The target was ClpS, the bacterial ATP-dependent Clp protease adaptor.

Target sequence: MAAVSLHRASSAGRPETIDSSRRDFGWRTILFNCDCHSFQQVAFQLVKAIRCDFQRGLALANVVHLTGSATVFKGSRERCEAVSEVLGAIGLRVTVDQ

Starting antibody Fv, with heavy (HC) and light (LC) chains each numbered sequentially: VH: QVQLQQSGPELVRPGASVKMSCKASGYTSPNNVIHWVKQRPGQALEWIGMIKLKSGKPTLNQKFRGKATLNVDKSSNTAYMQLSSLTSEDSAVYYCARKDALLIYWGQGTTLTVSS VL: DIQMTQSPASLSASVGETVTITCRASENIYDFLTWYQQKQGKSPQLLVYNADDLAEGVPSRFSGSGSGTQFSLKINSLQPEDFGGYFCQHLLKPPLTFGGGTKLEVK

Folding the sequences together gives this model.
């Protein structure tokens, strides 16, 4: 697994805003709640996958727990799939979609 | 396509209780969370709480402890909210809302009128 | 509790104008902020999630920006259907509080 180090948060490094009618631009990695890991486990894996700081990882884990899901990364398909693979390695449920 | 259908309007007397429903139809994820929101006329929205459809585990705004109780019927994908010890301050439109990945769906609202 | 301070409370504008509505959070909420539109007598509808992501079907004249504690919703070239209510809400931790709202009225 190649390390992914380009983006730390979904709002940072977001591609140029596009017309909403072009919904197929940009790729996203979405993390879903499973109630099968501690917040700390999820946060550590997020630090590894998207190179965020630990506090950001905890915030994402909390949002996933509270609301069922969160977008954790935006980028190319290849990078989103790399993030998905790292998160999936400990059994987290993830999808990549555009 | 997911839709949220809420129960009809309620007219009740002070001191009574009311139970309203929010039924999710269409495909639903096992990680669905139903939120409940209060809106008095001309006022901002207030978050009451949320409940996970699969586990039935609620999280309640402390402001509504003792006022609101959240439950689910897992077999019918229906969330319920009971409001107790009703006063005129409880007269409002009550919405349910559901978050599904990137989307948030809202029910049509249930109007509660508490009148003597 | 995280306080959401939304401003202005009301705003008058003409079709074709550009307007900006702001929300300030009392503590860091990262980008966990949503914007909703609510027409008189109707349910809220999602406009923006994650601070700057447009919901499907929302016209590109809407844009969200900000992170941390300061957030904005901008509407370029107002259309007649854009008049109504606007609310922000944070989704970081309970209670998931809303801003006080902005009523956008035709001048």
């Amino acid at each position: 697994m190649a390390a992914v180090s380009l983006h730390r948060a979904s709002s940072a490094g977001r591609p140029e805003t596009i017309d909403s009618s072009r919904r197929d631009f940009g790729w996203r990695t979405i993390l879903f709640n499973c109630d099968c890991h501690s917040f700390q486990q999820v946060a550590f894996q997020l630090v590894k996958a998207i190179r965020c700081d630990f506090q950001r990882g905890l915030a994402l884990a909390n949002v996933v727990h509270l609301t069922g899901s969160a977008t954790v990364f935006k980028g190319s398909r290849e990078r989103c799939e790399a993030v998905s693979e790292v998160l999936g390695a400990i059994g987290l449920r993830v999808t990549v979609d555009q | 396509q997911v839709q949220l259908q809420q129960s009809g309007p309620e007219l009740v007397r002070p001191g009574a209780s009311v139970k309203m429903s929010c039924k999710a139809s269409g495909y639903t994820s096992p990680n669905n969370v139903i939120h409940w929101v209060k809106q008095r006329p001309g006022q901002a929205l207030e978050w009451i709480g949320m409940i996970k459809l699969k586990s039935g585990k609620p999280t309640l705004n402390q402001k509504f402890r003792g006022k609101a109780t959240l439950n689910v019927d897992k077999s019918s994908n229906t969330a319920y909210m009971q409001l107790s010890s009703l006063t005129s301050e409880d007269s409002a439109v009550y919405y349910c809302a559901r978050k599904d990945a990137l989307l948030i769906y809202w029910g049509q609202g249930t109007t509660l009128t508490v009148s003597s | 509790d995280i306080q959401m301070t939304q401003s202005p409370a009301s705003l008058s504008a003409s079709v074709g104008e550009t307007v900006t509505i702001t929300c300030r959070a009392s503590e860091n909420i990262y980008d966990f902020l949503t914007w909703y539109q609510q027409k008189q007598g109707k349910s809220p509808q999602l406009l923006v999630y994650n601070a700057d992501d447009l919901a499907e079907g929302v016209p590109s004249r809407f844009s969200g920006s900000g992170s941390g504690t300061q957030f904005s919703l901008k509407i370029n070239s107002l259309q007649p259907e854009d008049f109504g209510g606007y609310f922000c809400q944070h989704l970081l931790k309970p209670p998931l509080t809303f801003g006080g709202g902005t009523k956008l009225e035709v001048k």

All structures and binding effects described here came from computational prediction, not laboratory measurement.

## Variant 1: LC F32I, D52L, L54Q

LC F32, in CDR-L1, lay against target helix residues A59, L60 and V63. In CDR-L2, D52 grazed target K74 and L54 had no stable contact. The edited binder was predicted to grip far less tightly than the template, here the starting design. It could not be placed reliably, and no single edit could be blamed.

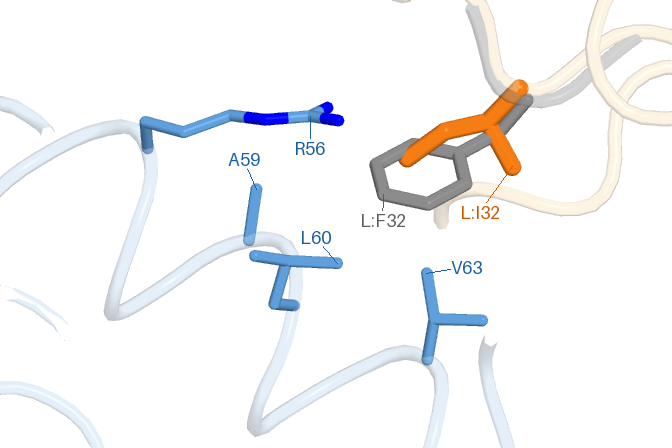
LC F32I, overlaid on the earlier pose, by target A59, L60 and V63 (old side chain gray, new orange, target blue). Each close-up shows one of several predicted models, with close polar atoms joined by dashes; the text goes by what most predictions agree on, which may be fewer bonds.

## Variant 2: LC F32V, D52L, E56S

The same two LC positions changed along with E56, which had no lasting target contact. Here the edits sharply lowered predicted binding. The pose was again uncertain, though losing the F32 ring was a plausible contributor.

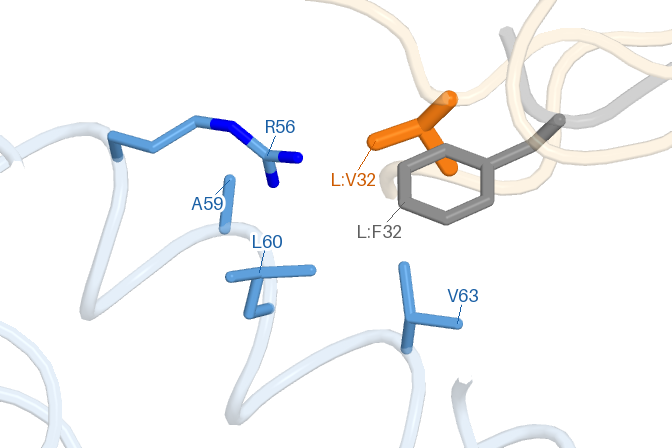
LC F32V with target R56, A59, L60 and V63.

## Variant 3: HC S29I, LC Y30V, D52E

LC Y30 rested on target R56 and A59, LC D52 brushed target K74, and HC S29 made no consistent contact. Of template and variant, the better predicted binder was the template, by far. No dependable pose emerged to explain this.

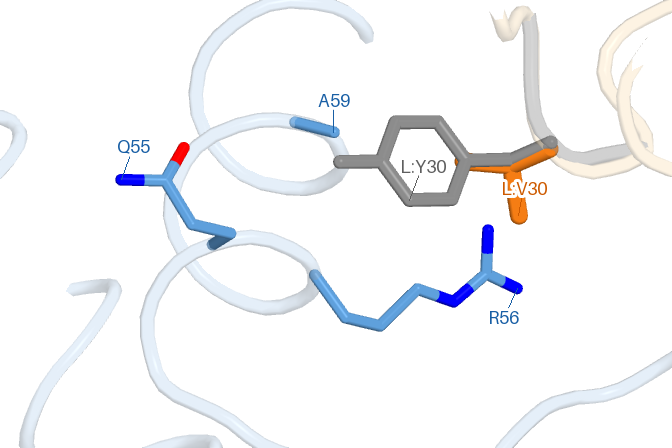
LC Y30V, overlaid on the earlier pose, by target Q55, R56 and A59.

## Variant 4: LC Y30W

This edit alone replaced the CDR-L1 tyrosine lying on target R56 and A59. The Y30W form was predicted to grip more tightly and became the template. Tryptophan kept both contacts and reached target Q55, so its larger ring probably covered more of the helix.

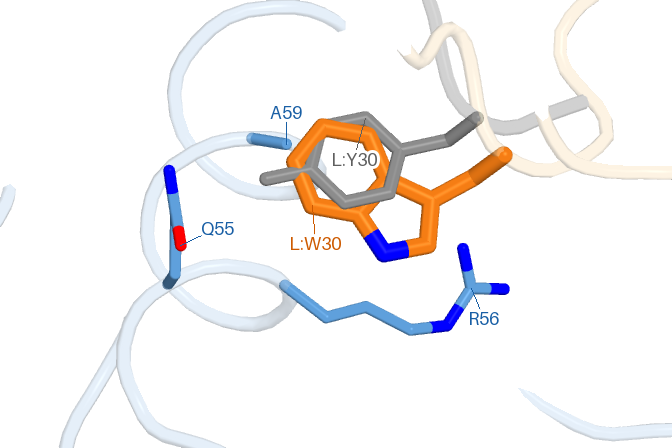
LC Y30W with target Q55, R56 and A59.

## Variant 5: HC M50Y

HC M50, in CDR-H2, sat against target L66. Here M50Y lowered predicted binding. Tyrosine still touched L66, but HC K52 lost its hydrogen bond to the target H65 backbone and LC D53 its salt bridge to target R28. Despite gains elsewhere, the rigid ring may have fitted less well than flexible methionine.

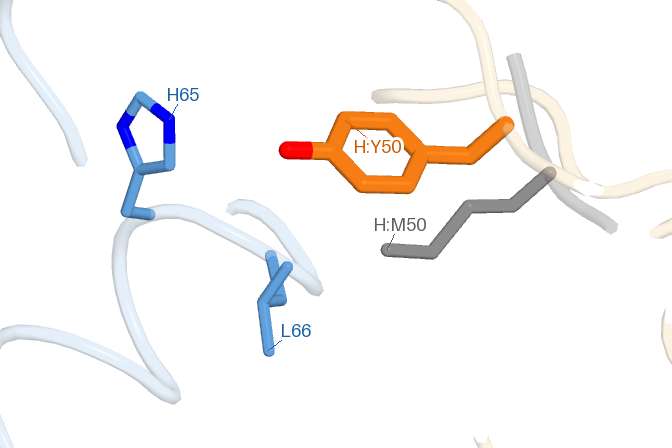
HC M50Y with target H65 and L66.

## Variant 6: HC K52L, LC Y49M, D53E

HC K52 hydrogen-bonded to the target H65 backbone, LC framework residue Y49 skimmed target R28, and LC D53 formed salt bridges with target R28 and K74. The template was predicted to be the better binder of the two. E53 kept both bridges while L52 and M49 made no stable contact, which tentatively pointed to those two edits.

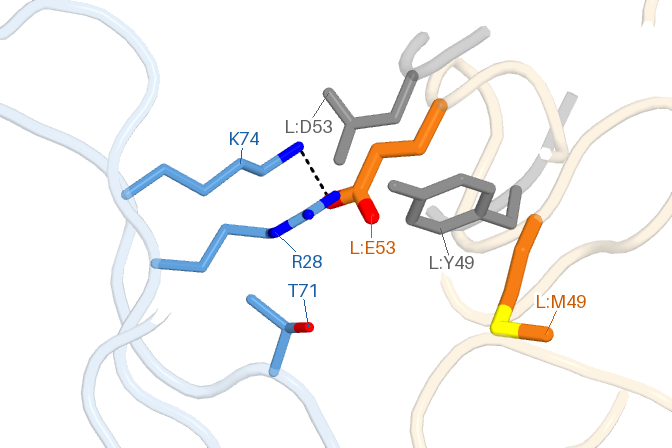
LC D53E and Y49M with target R28, T71 and K74.

## Variant 7: HC K99N

HC K99, in CDR-H3, hydrogen-bonded to target T67 and S69, including the S69 backbone. The K99N form held the target less tightly in the prediction. Asparagine only grazed T67 and was probably too short to make those bonds.

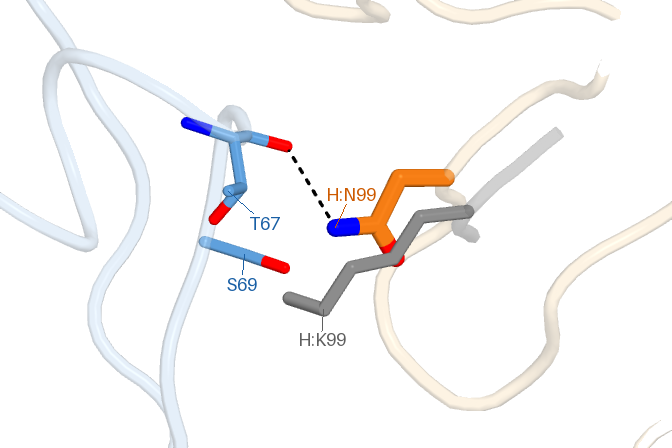
HC K99N with target T67 and S69.

## Variant 8: LC F32I

The phenylalanine spanning target A59, L60 and V63 was now edited alone. The edit reduced modelled binding. Isoleucine retained only V63, suggesting that a smaller, branched side chain could not cover this hydrophobic patch.

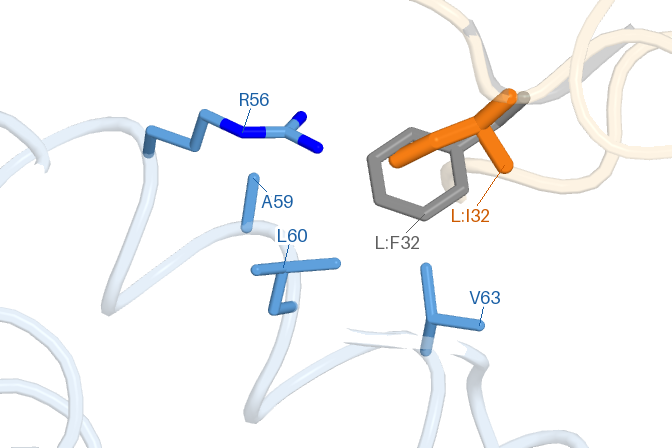
LC F32I with target R56, A59, L60 and V63.

## Variant 9: HC N31E

HC N31, in CDR-H1, hydrogen-bonded to the backbone of target loop residue N33. Neither design was clearly the better predicted binder, and the template stayed. Glutamate leaned on N33 instead, so that hydrogen bond appeared replaceable.

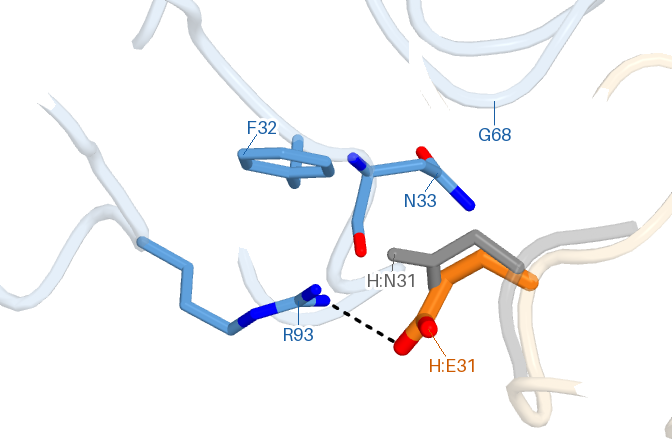
HC N31E with target F32, N33, G68 and R93.

## Variant 10: LC F32L

Leucine replaced the ring covering target A59, L60 and V63. The F32L form was expected to grip less tightly. Like isoleucine, it touched only V63, implying that hydrophobicity was insufficient without the ring's breadth.

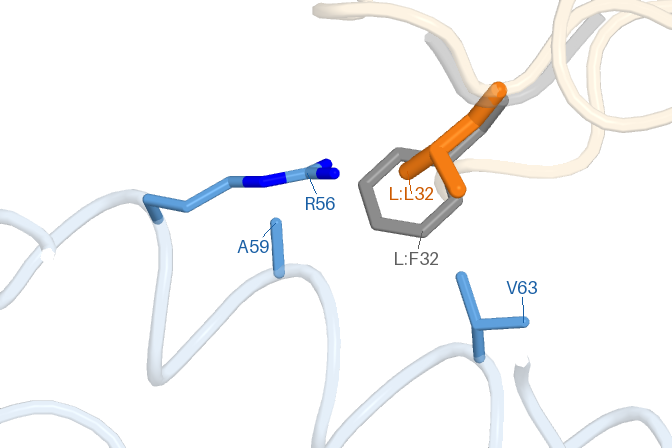
LC F32L, with the old binder overlaid on the new pose, by target R56, A59 and V63.

## Variant 11: HC T59I, LC D31G, Y49H

LC D31 formed a salt bridge with target R56, LC Y49 brushed target R28, and HC T59 had no stable contact. Together the edits lowered predicted binding. G31, H49 and I59 only grazed target R56, R28 and L66, respectively. The lost charge pair was the likeliest cause, though it was not tested alone.

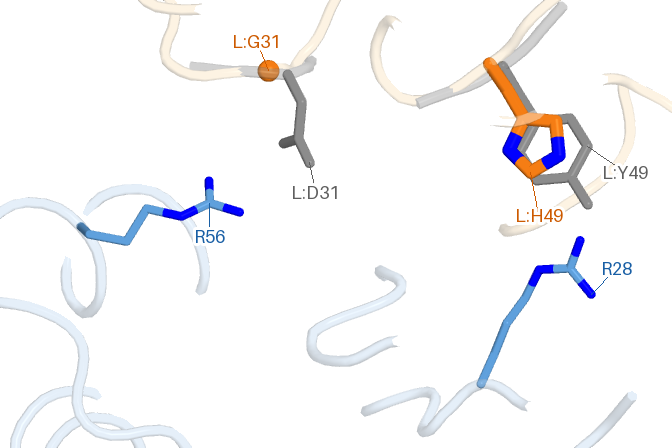
LC D31G and Y49H with target R28 and R56.

## Variant 12: HC K52N

This CDR-H2 lysine donated a hydrogen bond to the target H65 backbone. Of the two designs, the better predicted binder was the variant, which became the template. Asparagine merely skimmed target D35, but HC S29 and P30 now met target F32, and P30 also reached target R93. Some contacts were lost, including HC V33 with target T67 and LC D53 with target R28. The shorter polar side chain may have let CDR-H1 settle closer.

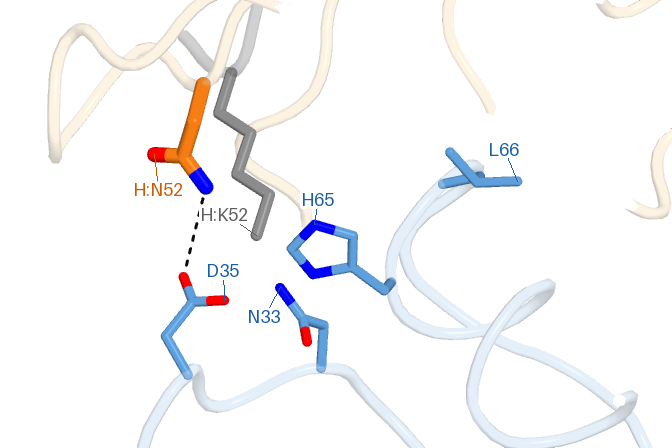
HC K52N with target N33, D35, H65 and L66.

## Variant 13: HC P30N, N31S, LC K93S

HC P30 lay on target F32 and R93, HC N31 now hydrogen-bonded to the target T67 backbone, and LC K93 grazed target L66. This form was predicted to grip far less tightly. N30 kept proline's contacts and added hydrogen bonds to target N33 and R93, but S31 disengaged and HC S29 left target F32. LC S93 brushed target N62 and L66. Losing proline's rigidity or the N31 bond may have outweighed the gains.

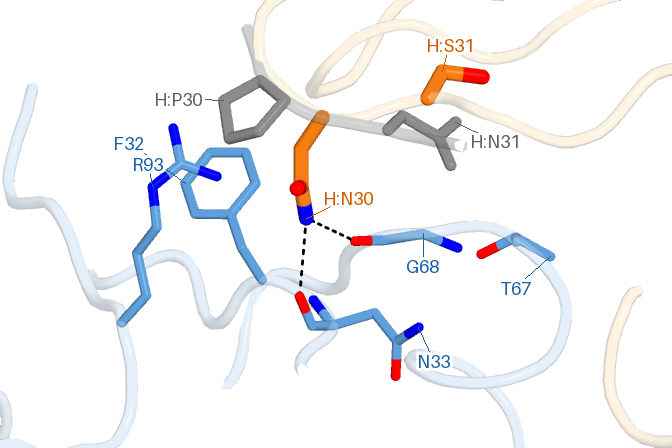
HC P30N and N31S with target F32, N33, T67 and R93.

## Variant 14: HC I34V, L53T, LC K93S

HC I34 and L53 had no stable target contacts, and LC K93, in CDR-L3, lightly touched target L66. Here the edits raised predicted binding, and all three entered the template. V34 and T53 made no lasting contact either, while S93 skimmed target N62 and L66. However, HC N31 gained a hydrogen bond to target S69, and HC V33 and M50 gained packing with target T67 and H65, respectively. The benefit was probably indirect, through loop positioning, and could not be assigned to one edit.

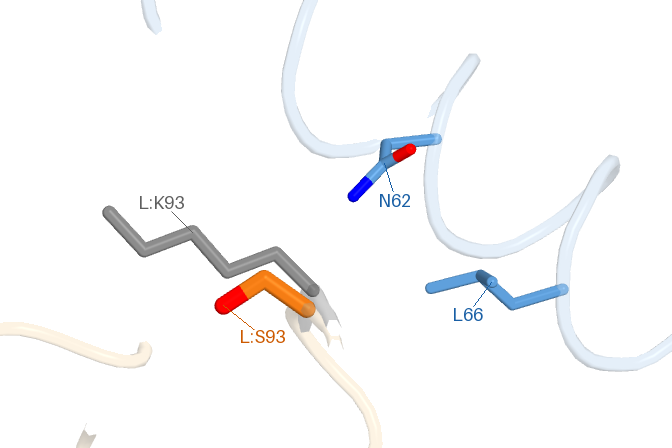
LC K93S with target N62 and L66.

## Variant 15: HC A101S

HC A101, in CDR-H3, hydrogen-bonded through its backbone to target S69. Predicted binding favored neither design, so the template was kept. Serine preserved the bond, presumably because it did not depend on the side chain.

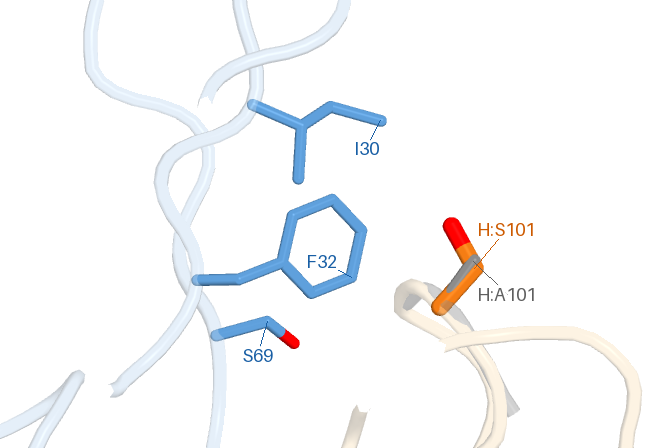
HC A101S with target I30, F32 and S69.

## Variant 16: LC W30G, Y49E, D52P

LC W30 covered target Q55, R56 and A59. In this template, LC Y49 hydrogen-bonded to target R28 and LC D52 formed a salt bridge with target K74. The edited form had a far weaker predicted grip. All three positions lost contact, as did LC N50 with target T71 and LC L92 with target A59. The losses probably compounded, and proline may have distorted CDR-L2.

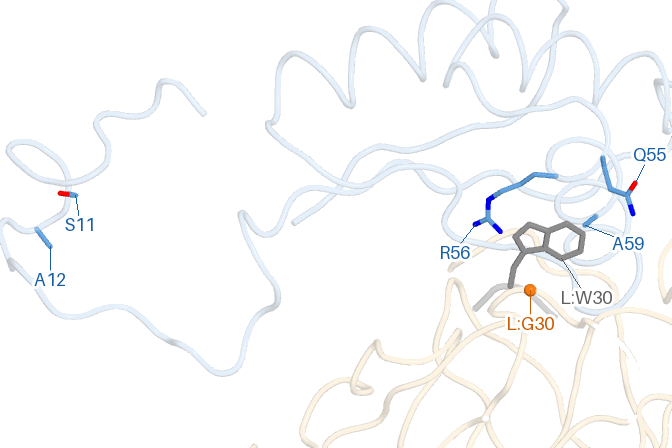
LC W30G with target Q55, R56 and A59.

## Variant 17: HC K99S

HC K99 lay along target T67 and hydrogen-bonded to it and to the target S69 backbone. Here K99S greatly lowered predicted binding. Serine still touched T67 but made neither bond, and the contacts gained in variant 14 disappeared. As with asparagine, lysine's reach and charged tip seemed to be what was missing.

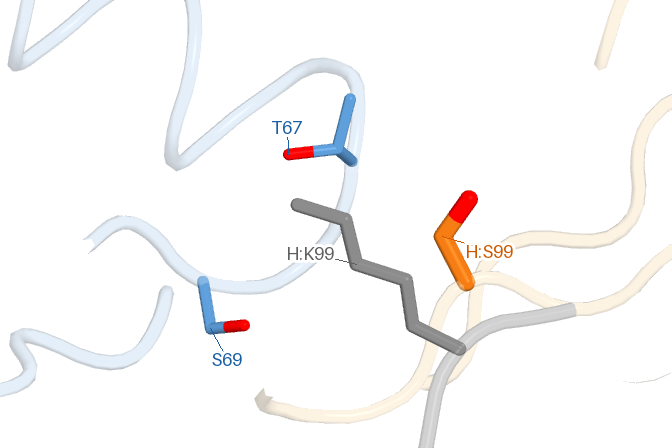
HC K99S with target T67 and S69.

## What the predictions favored

Variant 14 was the best overall, carrying HC I34V, K52N and L53T with LC Y30W and K93S. It had a confidently modelled interface and was predicted to bind far better than the start.

Final sequence: VH: QVQLQQSGPELVRPGASVKMSCKASGYTSPNNVVHWVKQRPGQALEWIGMINTKSGKPTLNQKFRGKATLNVDKSSNTAYMQLSSLTSEDSAVYYCARKDALLIYWGQGTTLTVSS VL: DIQMTQSPASLSASVGETVTITCRASENIWDFLTWYQQKQGKSPQLLVYNADDLAEGVPSRFSGSGSGTQFSLKINSLQPEDFGGYFCQHLLSPPLTFGGGTKLEVK

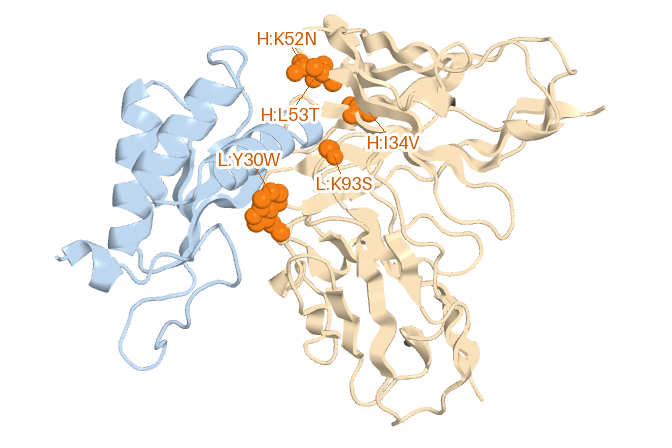
The final complex, with the target pale blue, the binder pale orange and side chains differing from the start as orange spheres.

Along the target helix from Q55 to V63, the predictions favored broad aromatic side chains, tryptophan at LC 30 and phenylalanine at LC 32. Acidic residues suited the target's basic ones, with LC D31 facing R56 and LC D52 and D53 facing K74, although these were never edited alone. Target T67 and S69 called for the long, hydrogen-bonding HC K99, and target H65 and L66 for flexible methionine at HC 50. Asparagine was preferred to lysine at HC 52, while HC N31E and A101S were tolerated.

The predictions argued against replacing the LC 32 ring with an aliphatic side chain, shortening HC 99 or putting tyrosine at HC 50. Less certainly, they disfavored shrinking LC 30, removing the LC acids, or changing HC P30 and N31 together.